The binder covered a surface formed by the strand residues and neighboring acidic loops of a tetrapod tyrosine-protein phosphatase domain-containing protein.

Target sequence: MPVQSWIMIQGTLPTLHPQGPLPSTVAGFWQMVWENGCVVIVMLTSLAENGVKQCYHYWPDEGSNLYHIYEVNLVSEHIWCEDFLVRSFYLKNLQTNETRTVTQFNFLNWNDQGVPASTRSLLDFRRKVNKCYKGRSCPVIVHCRQV

Starting nanobody sequence: QVQLQESGGGLVMTGGSLRLSCAVSGRTSGLIVMAWFRQAPGKEREFVSGMKLINGKTYSADSVKDRFTISRDKTKNTVYLQMNSLKPEDTAVYYCAAARIFIYELLYNPDGYEYWGQGTQVTVSS

Structure prediction before any mutation:
């Protein structure tokens, strides 16, 4: 299981482990991100493998989407070593007009048994996550595939 | 380190079709987006169509979205632009472009792209 592999290497950061958001729960997901002051999301699955959907696309793939009062804007996407993606979002609360930056780290390189295809790639991924999170006390959101 | 080579341009009559190819070589594993731009004489380079490589999502300028289709053959490291129902105003040098970072606000802007081919001429005669 991807979550099990992550737990084995990550250690004791404060974390929330929601189920992957669904179309009916995506607004609640972003509300949770906002209310807990989260700045890092760790996604341990791809959206699809060989055309088969693995996770709901809870962020816009271009521009912005509105999820209840929360506007999410995809700022950038960057692939690292074919193994993981780093996405940057602006998250805006339309009631307060306050905007925050949220970074999603999406690890893609799992085999069929949920074990990393390369231990080095998962360790590199952890290092990037930890560098982004450094100095914070808010929880990190960690999720895998929805089903 | 990434090299892009366009081919498939030429002269075609109004209403005809062409298929442009962009062969990609070098360090391709870090590319996340590819696009076609065009530049007519005396005009700025303008976006035609693009694709995010990680999920195949495509983007097209309104002026071509019903006539031009971008596609990819991953096994050949090649991106295509199928151009149908060509008009004289489609006459331009067509450029293939690529980047390692996708920035939505720069999707339609040449400044969002790091690597460029030399271009291939498309001429549509009446």
């Amino acid at each position: 299981m991807p979550v099990q592999s992550w737990i084995m290497i990550q250690g004791t950061l404060p974390t929330l482990h929601p189920q992957g958001p669904l179309p009916s729960t995506v607004a609640g997901f972003w509300q949770m991100v906002w209310e807990n002051g989260c700045v890092v999301i760790v996604m341990l699955t791809s959206l699809a493998e060989n055309g088969v959907k693995q996770c709901y696309h809870y962020w816009p793939d271009e521009g912005s989407n509105l999820y209840h009062i929360y506007e999410v804007n995809l700022v950038s996407e960057h692939i690292w070593c074919e193994d993981f993606l780093v996405r940057s979002f602006y998250l805006k609360n339309l009631q307060t007009n306050e905007t925050r930056t949220v970074t999603q780290f999406n690890f893609l390189n799992w085999n069929d048994q949920g074990v990393p295809a390369s231990t080095r790639s998962l360790l590199d991924f952890r290092r990037k996550v930890n560098k982004c999170y450094k100095g914070r006390s808010c929880p990190v959101i960690v999720h895998c595939r929805q089903v | 380190q990434v090299q892009l080579q366009e081919s498939g341009g030429g002269l075609v009559m109004t209403g005809g079709s062409l298929r442009l190819s962009c062969a990609v070589s070098g360090r391709t594993s870090g590319l996340i987006v590819m696009a076609w731009f065009r530049q007519a004489p005396g005009k700025e380079r303008e976006f035609v169509s693009g694709m995010k490589l990680i999920n195949g999502k495509t983007y097209s300028a309104d002026s071509v979205k019903d006539r031009f289709t971008i596609s990819r053959d991953k096994t050949k490291n090649t991106v295509y632009l199928q151009m149908n129902s060509l008009k004289p105003e489609d006459t331009a040098v067509y450029y293939c472009a690529a980047a390692r970072i996708f920035i939505y606000e720069l999707l339609y802007n040449p400044d969002g792209y790091e690597y460029w081919g030399q271009g291939t001429q498309v001429t549509v005669s009446s």

The site comprised target residues L74 to C81, L85 and R87 in strands, and D61, E62, G63 and E82 in loops. Numbering runs sequentially along each chain rather than following an antibody scheme. All structures were predicted, and every outcome was computed from them rather than measured. Each step mutated the baseline, the best design up to that point.

## Step 1: Y59H

The first mutation, Y59H, replaced a CDR2 tyrosine that packed against target E62. It was predicted to be neutral. Histidine kept the packing and added a hydrogen bond to E62, suggesting that either ring suited this position. The baseline was unchanged.

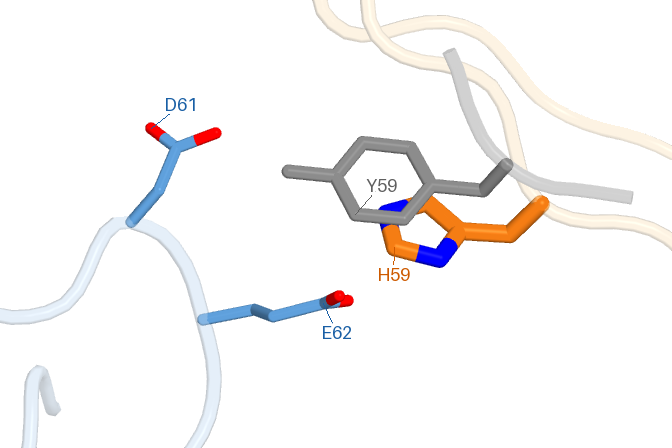
Y59H beside target D61 and E62, with the old side chain gray, the new one orange and target residues blue. Each close-up shows one of several predicted models, with close polar atoms joined by dashes; some don't hold up in repeat predictions, and the text doesn't count them.

## Step 2: K52R and R100P

K52R altered a CDR2 lysine that formed a salt bridge with target E77 and a hydrogen bond to the D61 backbone, while R100P replaced a CDR3 arginine that only grazed target E77 to I79. The pair was expected to enhance affinity and became the baseline.

R52 kept the lysine's contacts and added a salt bridge to D61, while P100 remained peripheral. Arginine's broad charged group can span neighboring carboxylates, and proline may have stiffened CDR3, but their contributions were not separated.

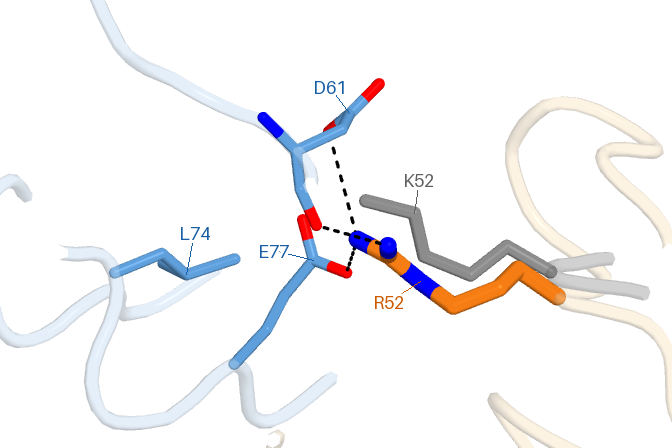
K52R with target D61, L74 and E77.

## Step 3: Y104D

In CDR3, Y104D removed a ring that packed against target E62 and G63. The predicted effect was neutral, and tyrosine was retained. Aspartate lost the packing but preserved hydrogen bonds to the G63 and V75 backbones, so the ring appeared dispensable.

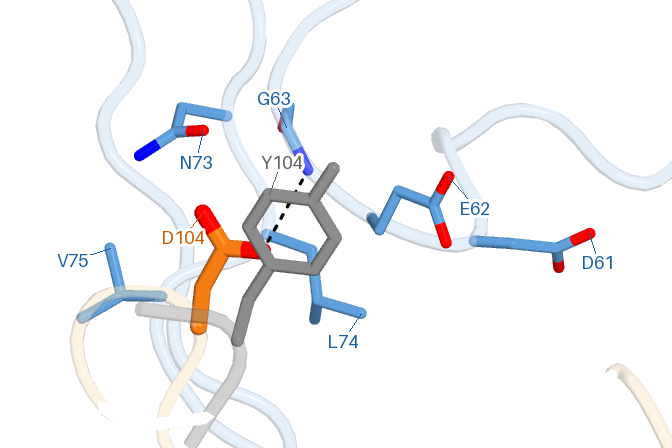
Y104D with target D61 to G63 and N73 to V75.

## Step 4: I32A

I32A shortened a CDR1 side chain that lay against target E77, H78 and I79. This mutation was predicted to be beneficial and was carried forward.

Alanine packed only against I79, but binder P100 gained a backbone hydrogen bond to that residue, and binder Y59 a hydrogen bond to target E62. Although some contacts were lost elsewhere, removing bulk may have let CDR3 settle against the target strand.

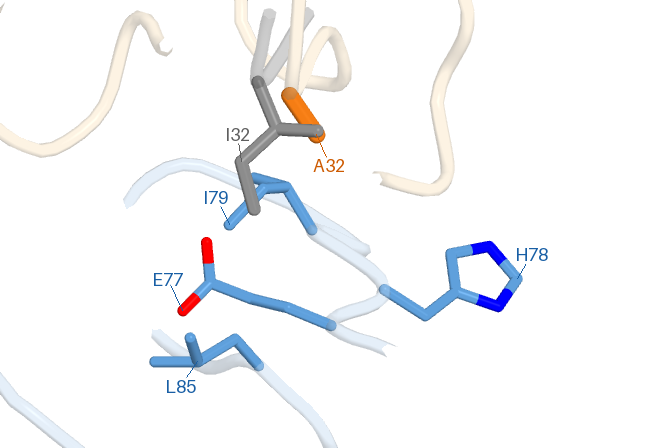
I32A with target E77, H78, I79 and L85.

## Step 5: P100H

P100H replaced the proline whose backbone now bonded to target I79. A reduction in affinity was expected, so proline stayed. Histidine kept the backbone bond, but binder I103 lost its packing against target S76. Proline's restriction of the backbone may have helped position the rest of the loop.

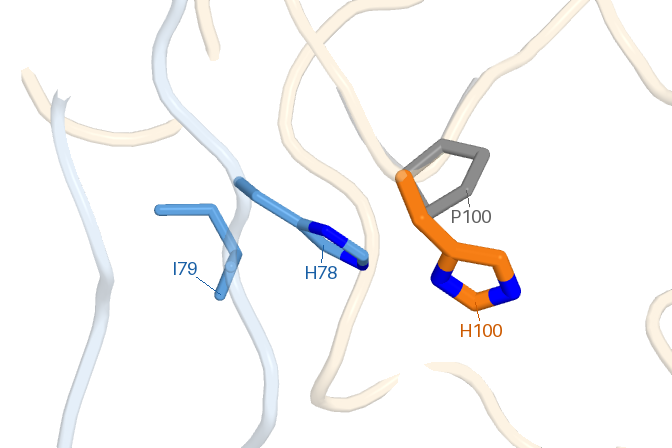
P100H with target H78 and I79.

## Step 6: I101S

I101S put a small polar residue in place of a CDR3 isoleucine that packed against target H78. The change was predicted to be neutral and was not adopted. Serine formed a hydrogen bond to H78, which perhaps compensated for the lost packing.

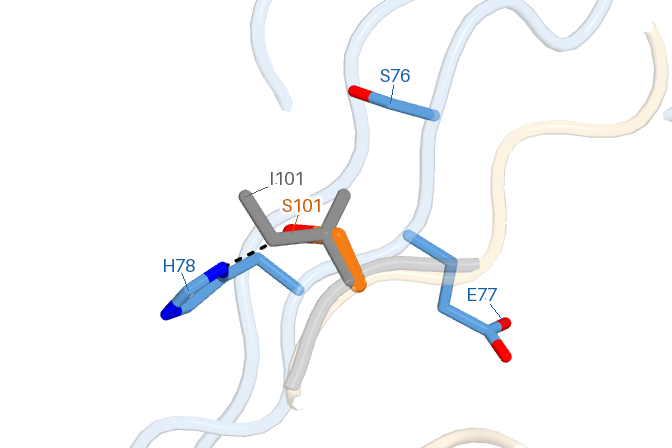
I101S with target S76, E77 and H78.

## Step 7: P100N and I103V

P100N changed the residue bonded to the target I79 backbone, and I103V trimmed the side chain resting on target S76. Together they were predicted to be strongly deleterious and were discarded. N100 preserved the backbone bond, whereas V103 barely reached V75 and S76. Losing proline was a plausible cause, given step 5, though valine could also have contributed.

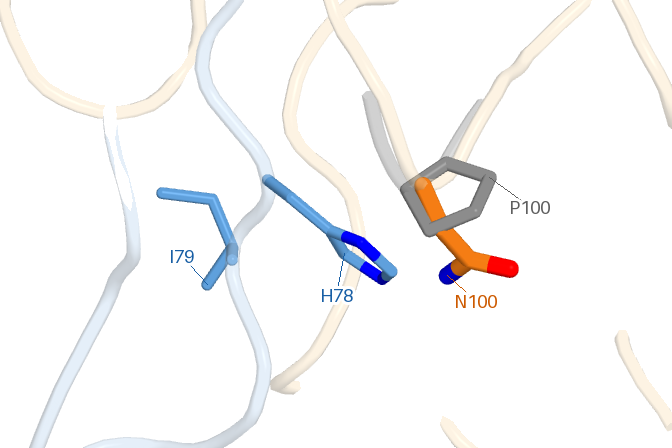
P100N with target H78 and I79.

## Step 8: P100L

P100L introduced a branched hydrophobic side chain at the same proline, opposite target I79. It was expected to reduce affinity sharply, and the baseline stood. The complex could not be modelled with confidence, leaving the new contacts unknown. Hydrophobicity apparently could not substitute for proline's ring.

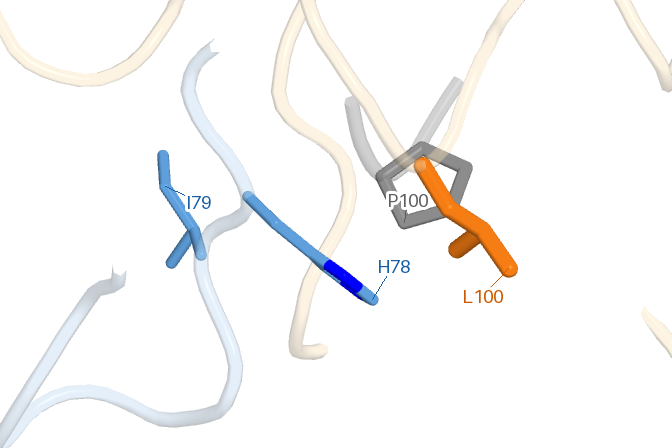
P100L with target H78 and I79.

## Step 9: Y104L

Y104L exchanged the tyrosine, which still packed against target E62, for a smaller aliphatic residue. It was predicted to be beneficial and joined the baseline.

Leucine only brushed E62 and G63, so its own contacts did not explain the gain. Binder F102 regained packing against target L74, lost in step 4, which may reflect a better fit of the surrounding loop.

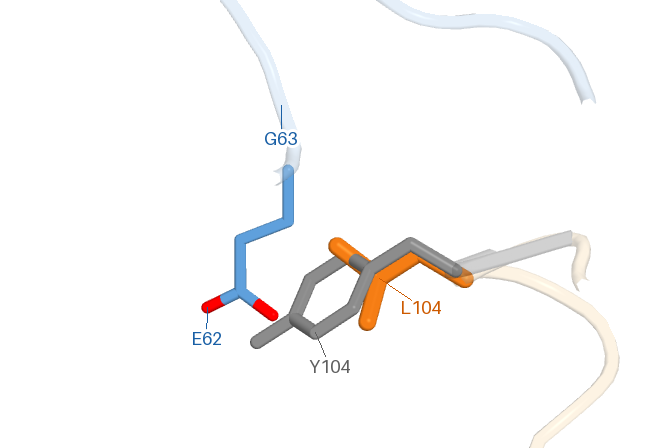
Y104L with target E62 and G63.

## Step 10: G30T and Y59K

G30T added a side chain where CDR1 passed close to target I79 and W80, and Y59K replaced the tyrosine hydrogen-bonded to target E62. The combination was predicted to be highly deleterious and was dropped.

T30 made little contact. K59 formed a salt bridge with E62, but binder K57 shifted from E62 to D61, and CDR3 lost packing against target L74 and S76. The lysines may have competed, or threonine may have distorted CDR1.

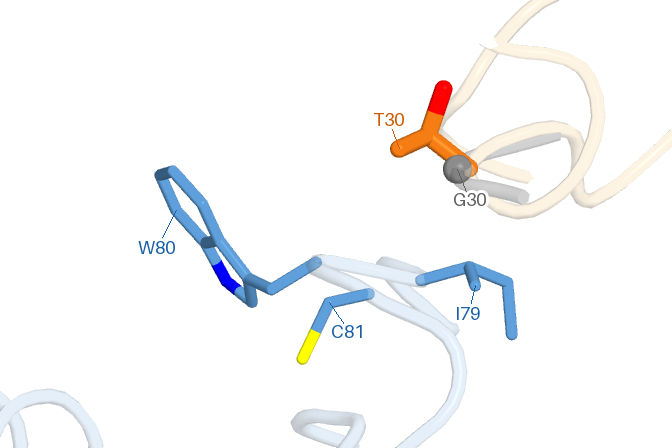
G30T with target I79, W80 and C81.

## Step 11: I101V

I101V removed one carbon from the side chain lying against target H78. The prediction was neutral, leaving isoleucine in place. Valine maintained the packing, and, like serine earlier, suggested that the full isoleucine side chain was unnecessary.

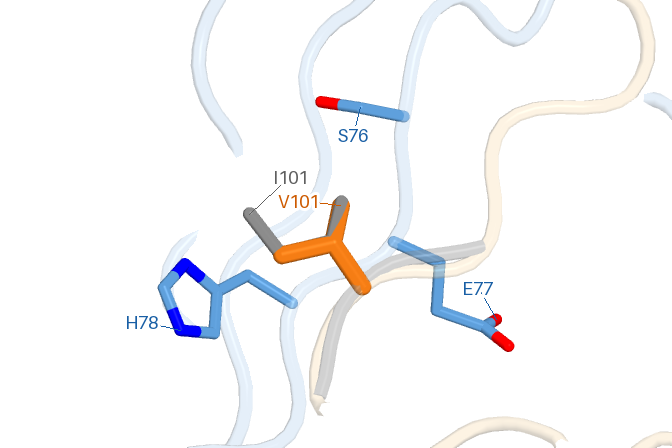
I101V with target S76, E77 and H78.

## Step 12: I103T

I103T made the residue packed against target S76 smaller and more polar. Affinity was expected to remain about the same, as did the baseline. Threonine barely contacted V75 and S76, implying that this packing contributed little by itself. That made P100N the likelier cause of the loss in step 7.

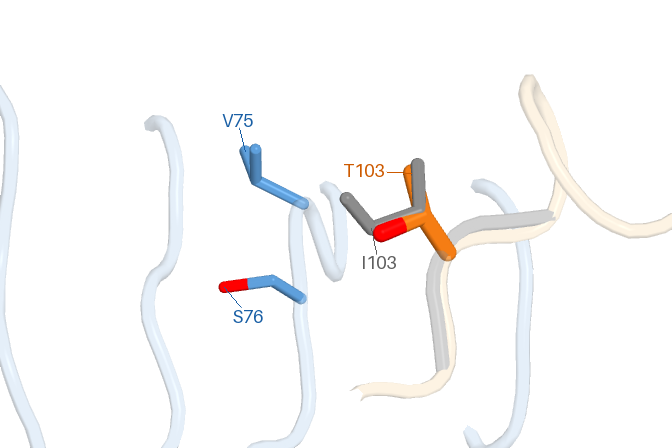
I103T with target V75 and S76.

## Step 13: I101N and L104F

I101N placed an amide where isoleucine met target H78, while L104F enlarged the leucine lightly touching target E62 and G63. A large reduction in affinity was expected, and neither mutation was kept.

N101 still packed against H78 and F104 made little contact, but binder F102 and I103 lost their packing against target L74 and S76. Either mutation could have disturbed CDR3.

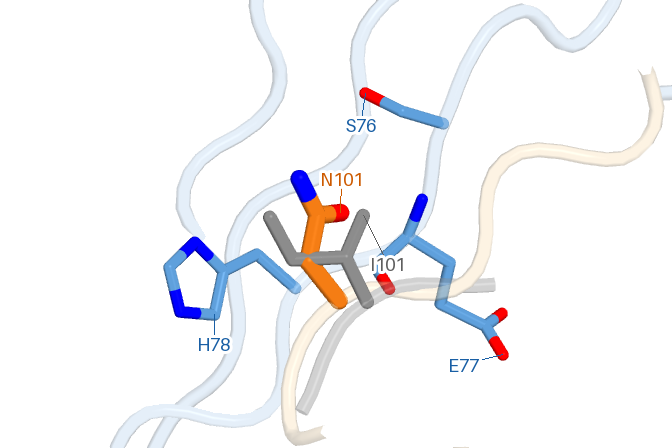
I101N with target S76, E77 and H78.

## Step 14: G30N and Y59F

G30N replaced the glycine near target I79 and W80, and Y59F deleted the hydroxyl that bonded to target E62. This pair was predicted to be strongly deleterious, so the baseline was retained.

N30 packed against I79, but F59 had no stable target contact. The missing hydrogen bond may have mattered. So may the loss of glycine, shared with step 10, since it permits backbone conformations that other residues disfavor.

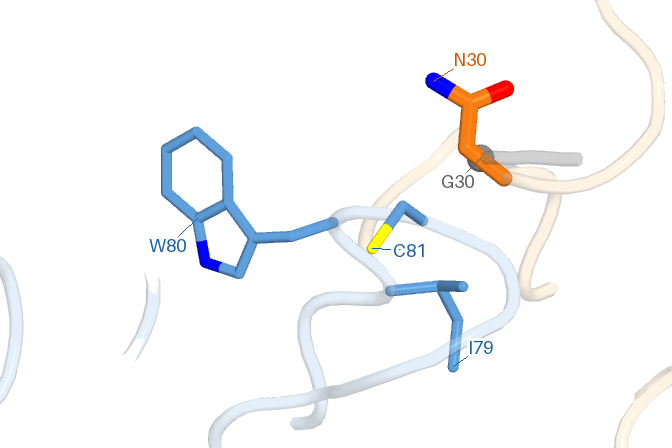
G30N with target I79, W80 and C81.

## Step 15: S29G

S29G removed a CDR1 side chain that skimmed target I79, C81 and E82. It was expected to enhance affinity and was adopted. G29 formed a hydrogen bond between its backbone and that of E82, probably because the more flexible loop could approach the target closely.

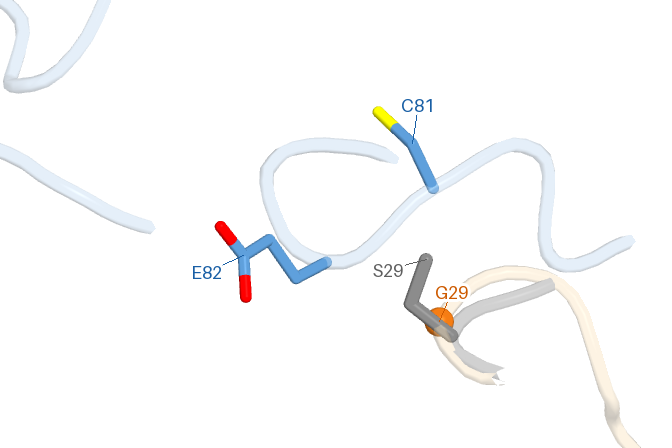
S29G with target C81 and E82.

## What the predictions favored

The best design carried S29G, I32A, K52R, R100P and Y104L. Its interface was modelled with confidence, and its predicted affinity was far greater than that of the starting nanobody.

Final sequence: QVQLQESGGGLVMTGGSLRLSCAVSGRTGGLAVMAWFRQAPGKEREFVSGMRLINGKTYSADSVKDRFTISRDKTKNTVYLQMNSLKPEDTAVYYCAAAPIFILELLYNPDGYEYWGQGTQVTVSS

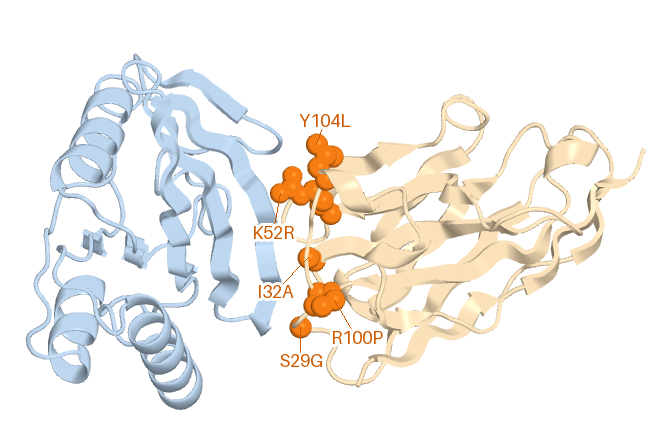
The final complex, with the target pale blue, the binder pale orange and side chains that differ from the start as orange spheres.

The predictions favored backbone pairing along the target strand and adjoining loop: binder F102 with E77, P100 with I79, and G29 with E82. Small residues suited CDR1 positions 29 and 32, and proline was preferred to every replacement tried at 100. The F102 ring, never mutated, packed against target E62, L74 and E77.

The target's acidic patch was met by positive charges and hydrogen-bond donors in CDR2. Binder R52 bridged D61 and E77, N55 bonded to D61, and K57 and Y59 engaged E62. In CDR3, position 101 tolerated valine or serine, 103 tolerated threonine, and leucine fared best at 104.

The predictions argued against replacing P100 or restoring bulk at 32. Changing G30 together with Y59, or combining I101N with L104F, was also unfavorable, although the responsible mutation in each pair remained unresolved.